# Side-chain substitutions in a minibinder for a flavodoxin domain

The target was a flavodoxin domain-containing protein from Tetragenococcus halophilus, and the starting design was a 67-residue minibinder.

Target sequence: MNILIIYTSKHGFTQECADYLATNIPHKTVVVDLDITYETSFDEYDWIIIGSPIYMGDTRKKVRTYCQENLAELLQQKVALFISCAISTQVDEYFKKGFPPQLYKNAKVSLNFGGELRRNQLNLYERKLTDMVLKKQAEPQGLLYENMEQLIELIGS

Starting design: MLRRLLLELVDELARAFNGEDSTYVYVAGDLRIFIEARLARRVVEFLPRVYVAGRTSHYRIFGPLER

Computed backbone of the complex, before any changes:
Amino acid sequence: MNILIIYTSKHGFTQECADYLATNIPHKTVVVDLDITYETSFDEYDWIIIGSPIYMGDTRKKVRTYCQENLAELLQQKVALFISCAISTQVDEYFKKGFPPQLYKNAKVSLNFGGELRRNQLNLYERKLTDMVLKKQAEPQGLLYENMEQLIELIGS
Amino acid sequence: MLRRLLLELVDELARAFNGEDSTYVYVAGDLRIFIEARLARRVVEFLPRVYVAGRTSHYRIFGPLER
């Protein structure tokens, strides 16, 4: 089984997510950072995993553009989507807004792998949400290993 | 074509990997591929560098240890 991981990263958190998957999936895994290189061949892979951090309320433009440019081919493949986001209450909205609707609907799974709160990279609404969350002893910070393991188990051995 | 070649080379190199950091060289005409291999926890990390037509491309490929 061959796995493709395609991601962007702003501060390295999403790269850590991709590295965790690549070192724990028991299959050959090609890792592509869209900030460095590009992948347009998909028929070699049994699973395609696509990830982005949430920055200013959105997935990164490079991931959105990549998904749109390759949409028809991606719709023929087993796709998993992930985001890296510290604000768990907004995860569903981020997926709906951050990926082409057809791809999100077709994906086998869409998961948040966690994040670190960086208030200066949040929009006003996000700042309000995180301030409320911090007051309520809310979301754990860092990598959500259970969610990454859920994807690893879904891919299987 | 290039990605399929890299995947085939990595399969062969994973079978030969002995736990030591290594560099492998593949040459075919103007195509030169240098693949660094190193242990990354429980898998082998392969770092292909591909030189062709004056261009350089870098890849990251992870493979399970073959025993």

The binder's fourth strand lay along a target strand, with backbone hydrogen bonds from Arg60 to target Val31 and from Phe62 to target Thr29. Arg60 also formed a salt bridge with target Asp19. The binder's first helix met the target through Arg3, Leu7 and Asp11.

All structures and effects on binding described here were computed, not measured. Each candidate was compared with the baseline, the best design up to that point. Substituted residues always belong to the binder.

## Lysine in place of Arg42

With lysine in place of Arg42, the candidate ranked far lower and had no reliable binding pose. This loop arginine had made no stable contact with the target, so the contacts did not explain the cost of so conservative a substitution.

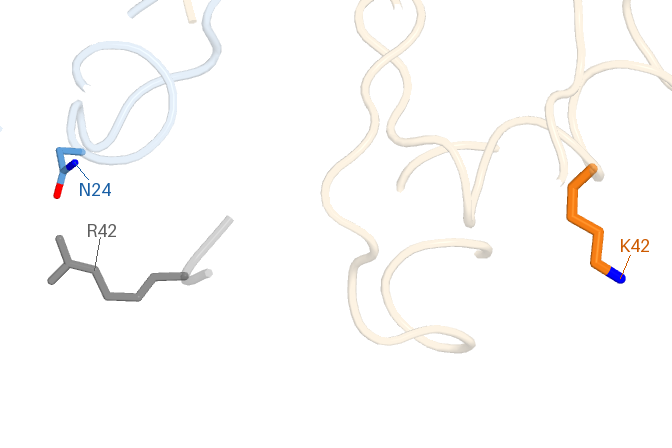
Lysine in place of Arg42, overlaid on the baseline pose near target Asn24, with the old side chain gray, the new one orange and the target blue. These views use one predicted model apiece and draw its polar contacts as dashes; some don't hold up in repeat predictions, and the text doesn't count them.

## Phenylalanine in place of Ala40

Phenylalanine in place of Ala40 made the modelled interaction much weaker. The alanine, in the second strand, had only grazed target Thr23, and the candidate could not be placed with confidence. A large ring may have crowded the binder's own fold.

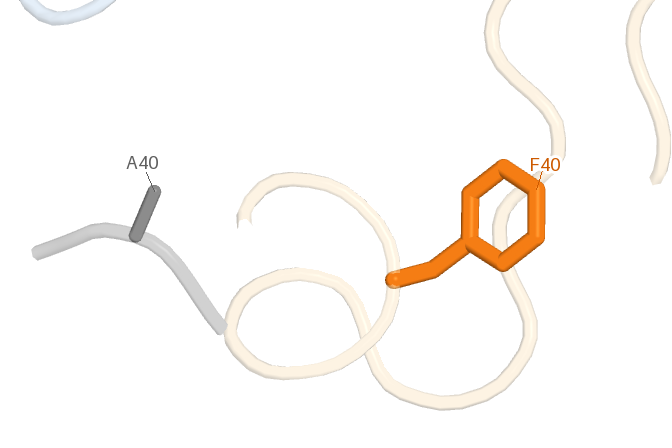
Phenylalanine in place of Ala40, overlaid on the baseline pose, with no target residue near enough to show.

## Tyrosine in place of Leu7

Tyrosine in place of Leu7 ranked far lower. From the first helix, leucine had rested against target Lys28 and Glu44, with a backbone hydrogen bond to Lys28. Tyrosine's position was uncertain, and its longer, more rigid side chain perhaps did not fit that space.

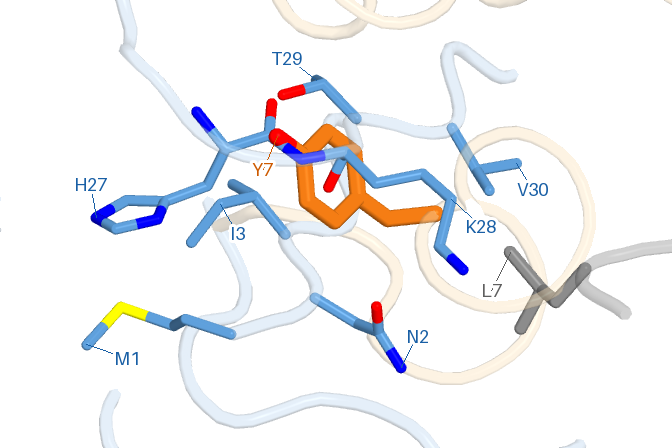
Tyrosine in place of Leu7, overlaid on the baseline pose among target residues including Asn2, Lys28 and Val30.

## Arginine in place of Pro64

The modelled interaction weakened sharply with arginine in place of Pro64. Proline, in the fourth strand, had lain against target His27, whereas the candidate found no convincing pose. The ring's compact shape or its restraint on the backbone may have mattered.

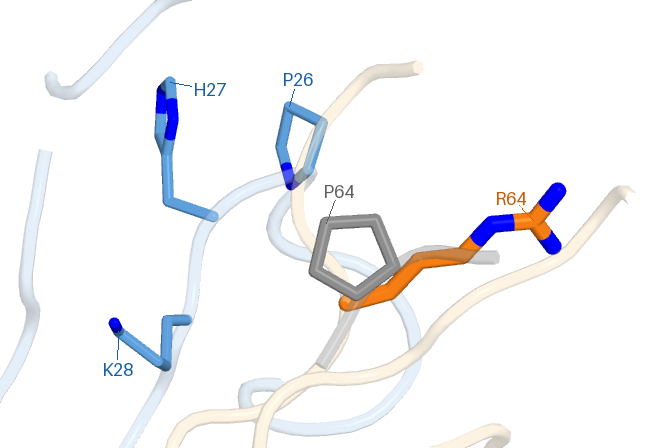
Arginine in place of Pro64, overlaid on the baseline pose beside target Pro26, His27 and Lys28.

## Tyrosine in place of Ile61

Tyrosine in place of Ile61 ranked far below the baseline and left the docking uncertain. Isoleucine had packed against target Val30, between the binder residues that hydrogen-bonded the strands together. A branched aliphatic group probably suited this nonpolar spot better than a bulky phenol.

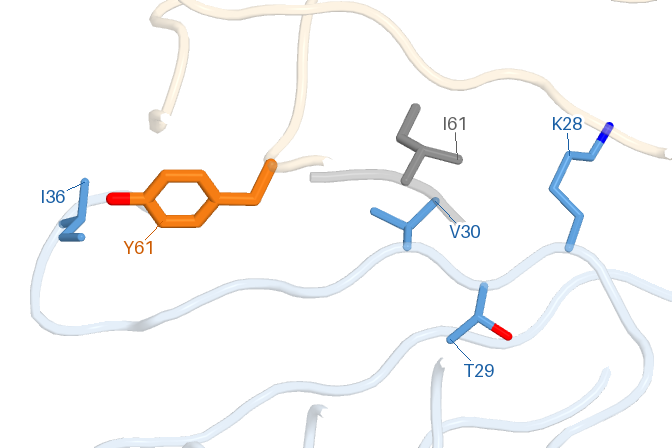
Tyrosine in place of Ile61, overlaid on the baseline pose near target Lys28, Thr29, Val30 and Ile36.

## Tryptophan in place of Asp11

With tryptophan in place of Asp11, the modelled interaction became much weaker. The helix aspartate had leaned on target Lys28 and formed a salt bridge with it. Tryptophan could not supply that charge, a plausible reason why no dependable pose emerged.

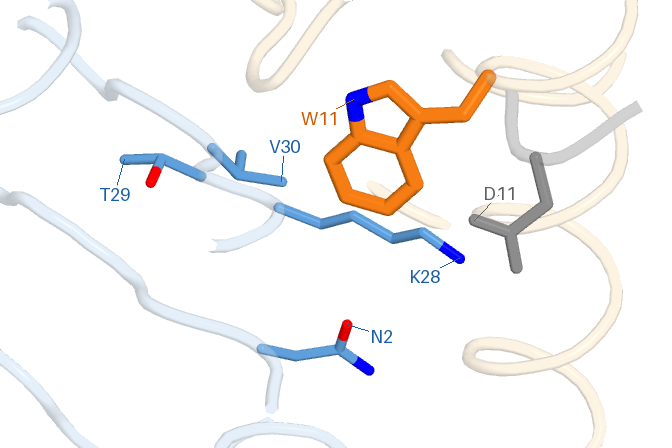
Tryptophan in place of Asp11, with target Asn2, Lys28, Thr29 and Val30.

## Phenylalanine in place of Arg4, histidine in place of Phe62

Phenylalanine in place of Arg4, together with histidine in place of Phe62, ranked far lower. Arg4, in the first helix, had only brushed target Asp43 and Glu44, while Phe62 had covered target Ala22, Thr23 and Val31. The candidate had no trustworthy pose. Polar histidine may have suited that largely nonpolar patch poorly, but neither substitution was tested alone.

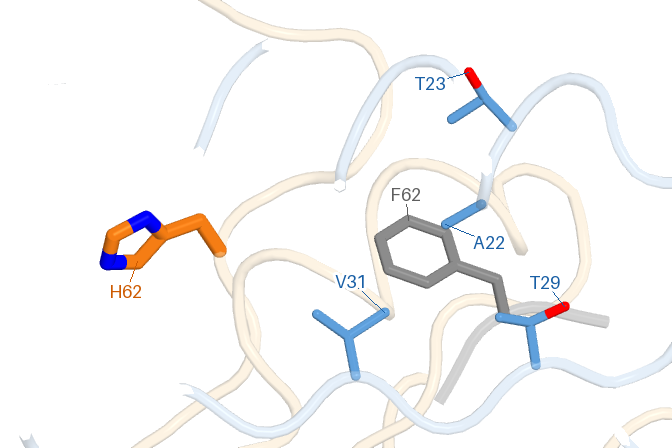
Histidine in place of Phe62, overlaid on the baseline pose near target Ala22, Thr23, Thr29 and Val31.

## Tyrosine in place of Arg42, isoleucine in place of Pro64

Combining tyrosine in place of Arg42 with isoleucine in place of Pro64 greatly weakened the modelled interaction. Of the original pair, only proline had steadily touched the target, at His27, and the new complex was poorly defined. Both positions had already proved sensitive, so either could have been responsible.

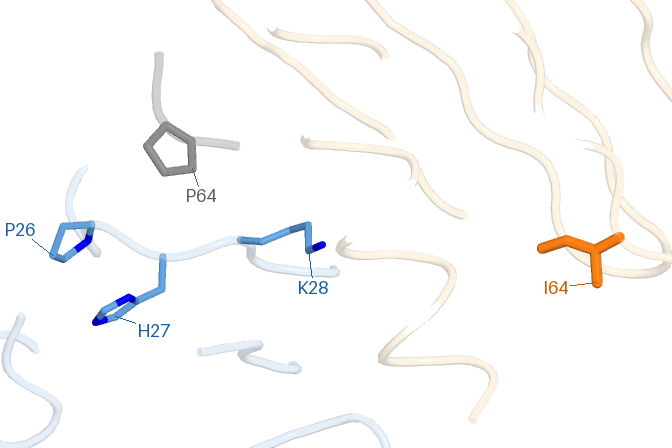
Isoleucine in place of Pro64, overlaid on the baseline pose beside target Pro26, His27 and Lys28.

## Glutamate in place of Pro64

Glutamate in place of Pro64 ranked far lower. No credible arrangement replaced the proline's contact with target His27. Since both charges had now fared badly here, loss of the ring seemed a likelier cause than the sign of the charge.

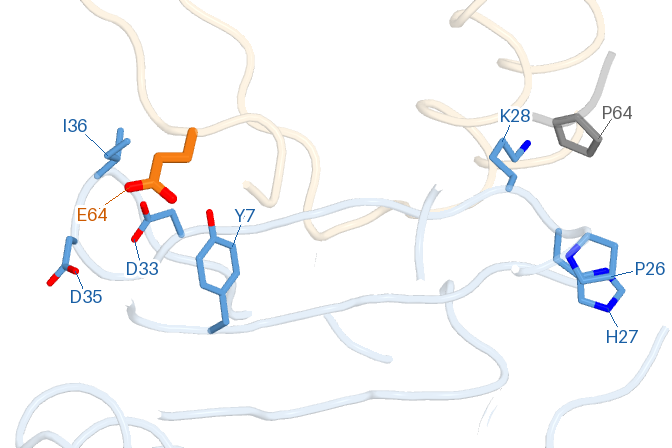
Glutamate in place of Pro64, overlaid on the baseline pose with target residues including Pro26, His27 and Lys28.

## Histidine in place of Arg3

Histidine in place of Arg3 left the modelled interaction much weaker. Arginine had formed a salt bridge with target Glu39 and had both packed against and hydrogen-bonded to target Tyr45. The candidate did not dock convincingly, suggesting that in this baseline the shorter, mostly neutral histidine could not take over those contacts.

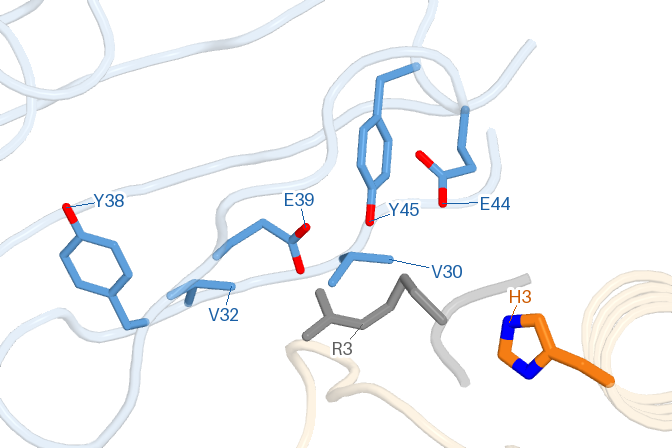
Histidine in place of Arg3, overlaid on the baseline pose near target residues including Glu39, Glu44 and Tyr45.

## Asparagine in place of Pro64

Asparagine in place of Pro64 ranked lower, though less severely than the other substitutions there. Its placement was again uncertain, so nothing could be shown to replace the packing against target His27. This was consistent with a preference for proline itself.

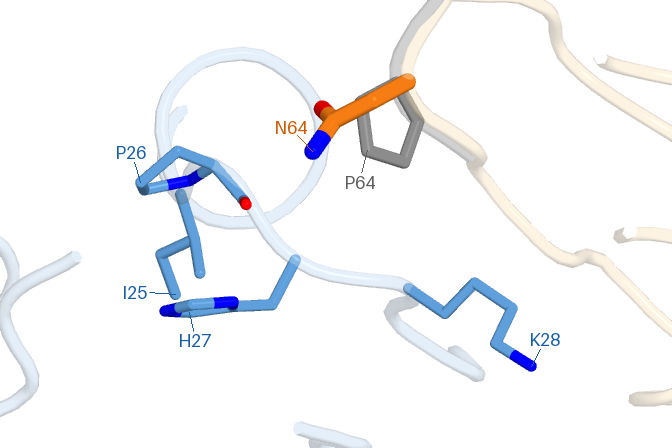
Asparagine in place of Pro64, with target Ile25, Pro26, His27 and Lys28.

## Alanine in place of Arg3

The candidate with alanine in place of Arg3 ranked far lower and lacked a reliable pose. A methyl group could offer neither the salt bridge to target Glu39 nor the hydrogen bond to target Tyr45, which probably left the helix less well anchored.

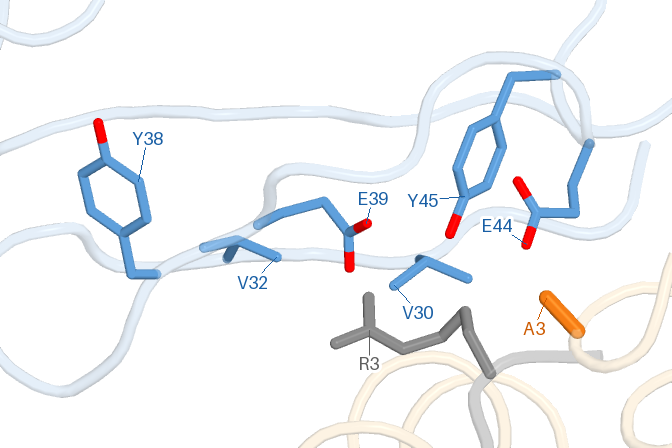
Alanine in place of Arg3, overlaid on the baseline pose near target residues including Glu39, Glu44 and Tyr45.

## Valine in place of Gly63

Valine in place of Gly63 made the modelled interaction much stronger. Glycine, in the fourth strand, had scarcely reached target Lys28, whereas valine packed against it. Elsewhere, binder Arg3 gained packing on target Ser41, and binder His58 gained packing on target Ile36 and a backbone hydrogen bond to target Thr37.

Valine favors strand geometry and glycine is flexible, so the substitution may have steadied the whole strand while also meeting the lysine's hydrocarbon stem. This candidate became the baseline.

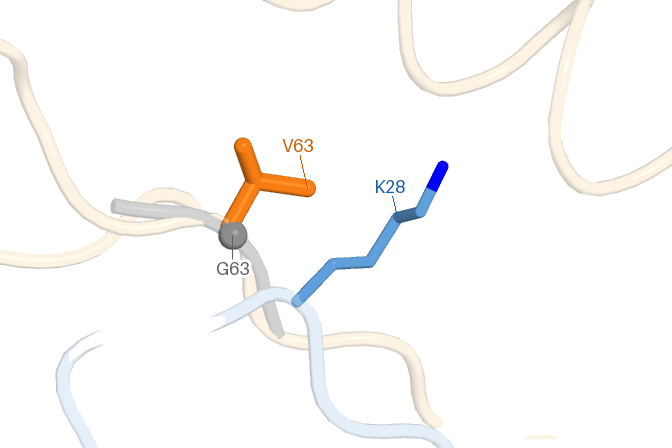
Valine in place of Gly63, beside target Lys28.

## Serine in place of Met1

Serine in place of Met1 ranked higher and was carried forward with Val63. The terminal methionine had made no lasting target contact, and serine only grazed target Glu44. A small polar residue may have suited this acidic neighborhood, but so light a contact did not fully explain the gain.

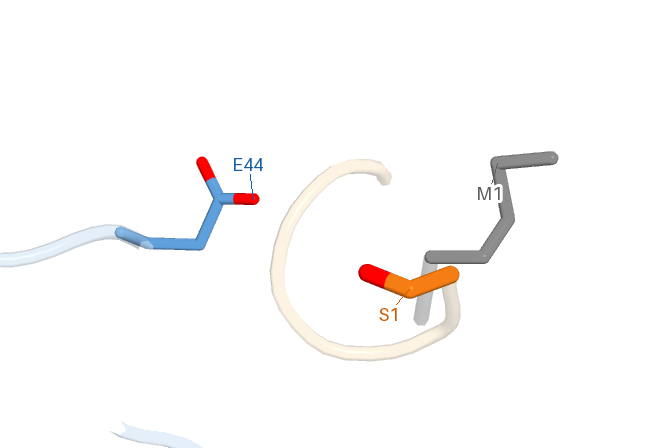
Serine in place of Met1, beside target Glu44.

## Histidine in place of Arg3, serine in place of Thr23

With histidine in place of Arg3 and serine in place of the binder's Thr23, the modelled interaction grew stronger. Histidine traded the salt bridge to target Glu39 for a hydrogen bond and packing, while keeping the hydrogen bond to target Tyr45 and the packing on target Ser41, Glu44 and Tyr45. Binder position 23, in the first strand, had no stable target contact before or after. Binder Asp11 gained packing on target Lys28, and binder Ile61 lost it.

Histidine alone had fared badly in the starting design. Val63, Ser1 or Ser23 may have changed how it was accommodated, and the gain could not be assigned to either new substitution. Both entered the baseline.

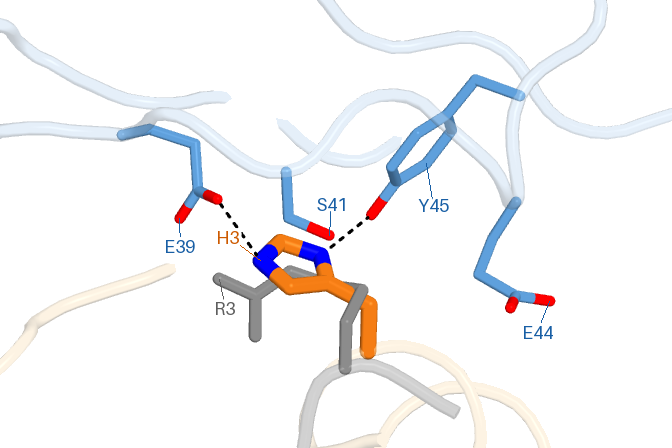
Histidine in place of Arg3, with target Glu39, Ser41, Glu44 and Tyr45.

## Lysine in place of His3

Lysine in place of His3 ranked lower, so histidine stayed. Lysine restored a salt bridge to target Glu39 and still touched target Ser41 and Glu44, but lost both the hydrogen bond and the packing with target Tyr45. Packing on target Lys28 shifted from binder Asp11 back to Ile61. Positive charge apparently did not make up for losing the tyrosine.

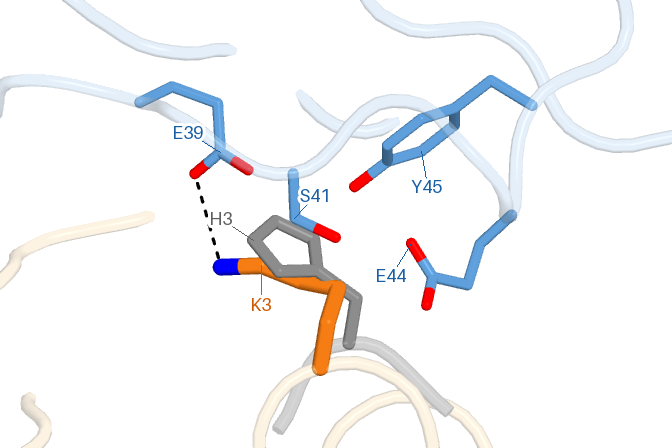
Lysine in place of His3, with target Glu39, Ser41, Glu44 and Tyr45.

## Lysine in place of Ser57

Lysine in place of Ser57 left the modelled interaction essentially unchanged and was not kept. Serine, in the fourth strand, had just skimmed target Thr37, and lysine packed against it. The cost of restraining a long, flexible side chain may have offset the added contact.

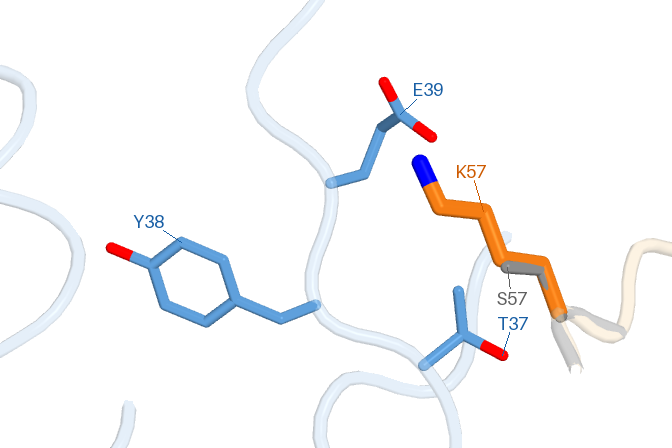
Lysine in place of Ser57, with target Thr37, Tyr38 and Glu39.

## The overall best design

The best design carried Ser1, His3, Ser23 and Val63. It ranked far higher than the starting design, and its interface was predicted with confidence.

Final sequence: SLHRLLLELVDELARAFNGEDSSYVYVAGDLRIFIEARLARRVVEFLPRVYVAGRTSHYRIFVPLER

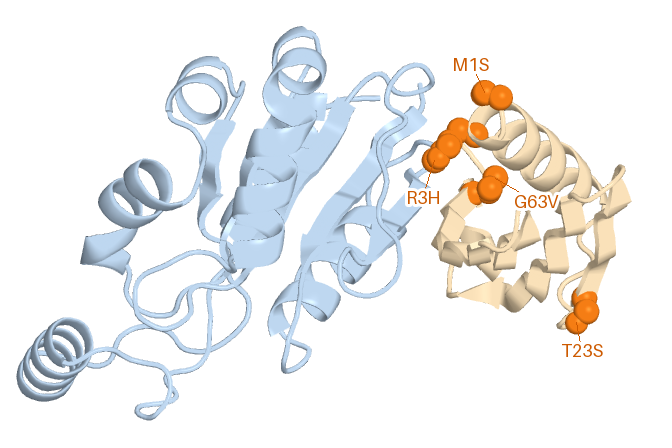
The final complex, with the target pale blue, the binder pale orange and the side chains that differ from the start as orange spheres.

## What the predictions favor against this target

The predictions favored a binder strand paired with target Thr29 and Val31. Along it, they favored a branched aliphatic residue at binder position 61 against target Val30, valine over glycine at 63 against target Lys28, and proline at 64 against target Pro26 and His27. The best design also kept Arg60 paired with target Asp19 and Phe62 on target Ala22 and Val31, with His58 and Tyr59 extending the interface toward target Ile36, Thr37 and Glu39.

On the binder helix, they favored aliphatic Leu7 and acidic Asp11 around target Lys28, and a small polar residue at position 1. Position 3 did best with a side chain engaging both target Glu39 and Tyr45: arginine in the starting design, histidine in the final one.

The predictions argued against large aromatics at binder positions 7, 11, 40 and 61, against alanine or lysine at 3, and against replacing Pro64. They also favored keeping Arg42, although it made no stable contact with the target.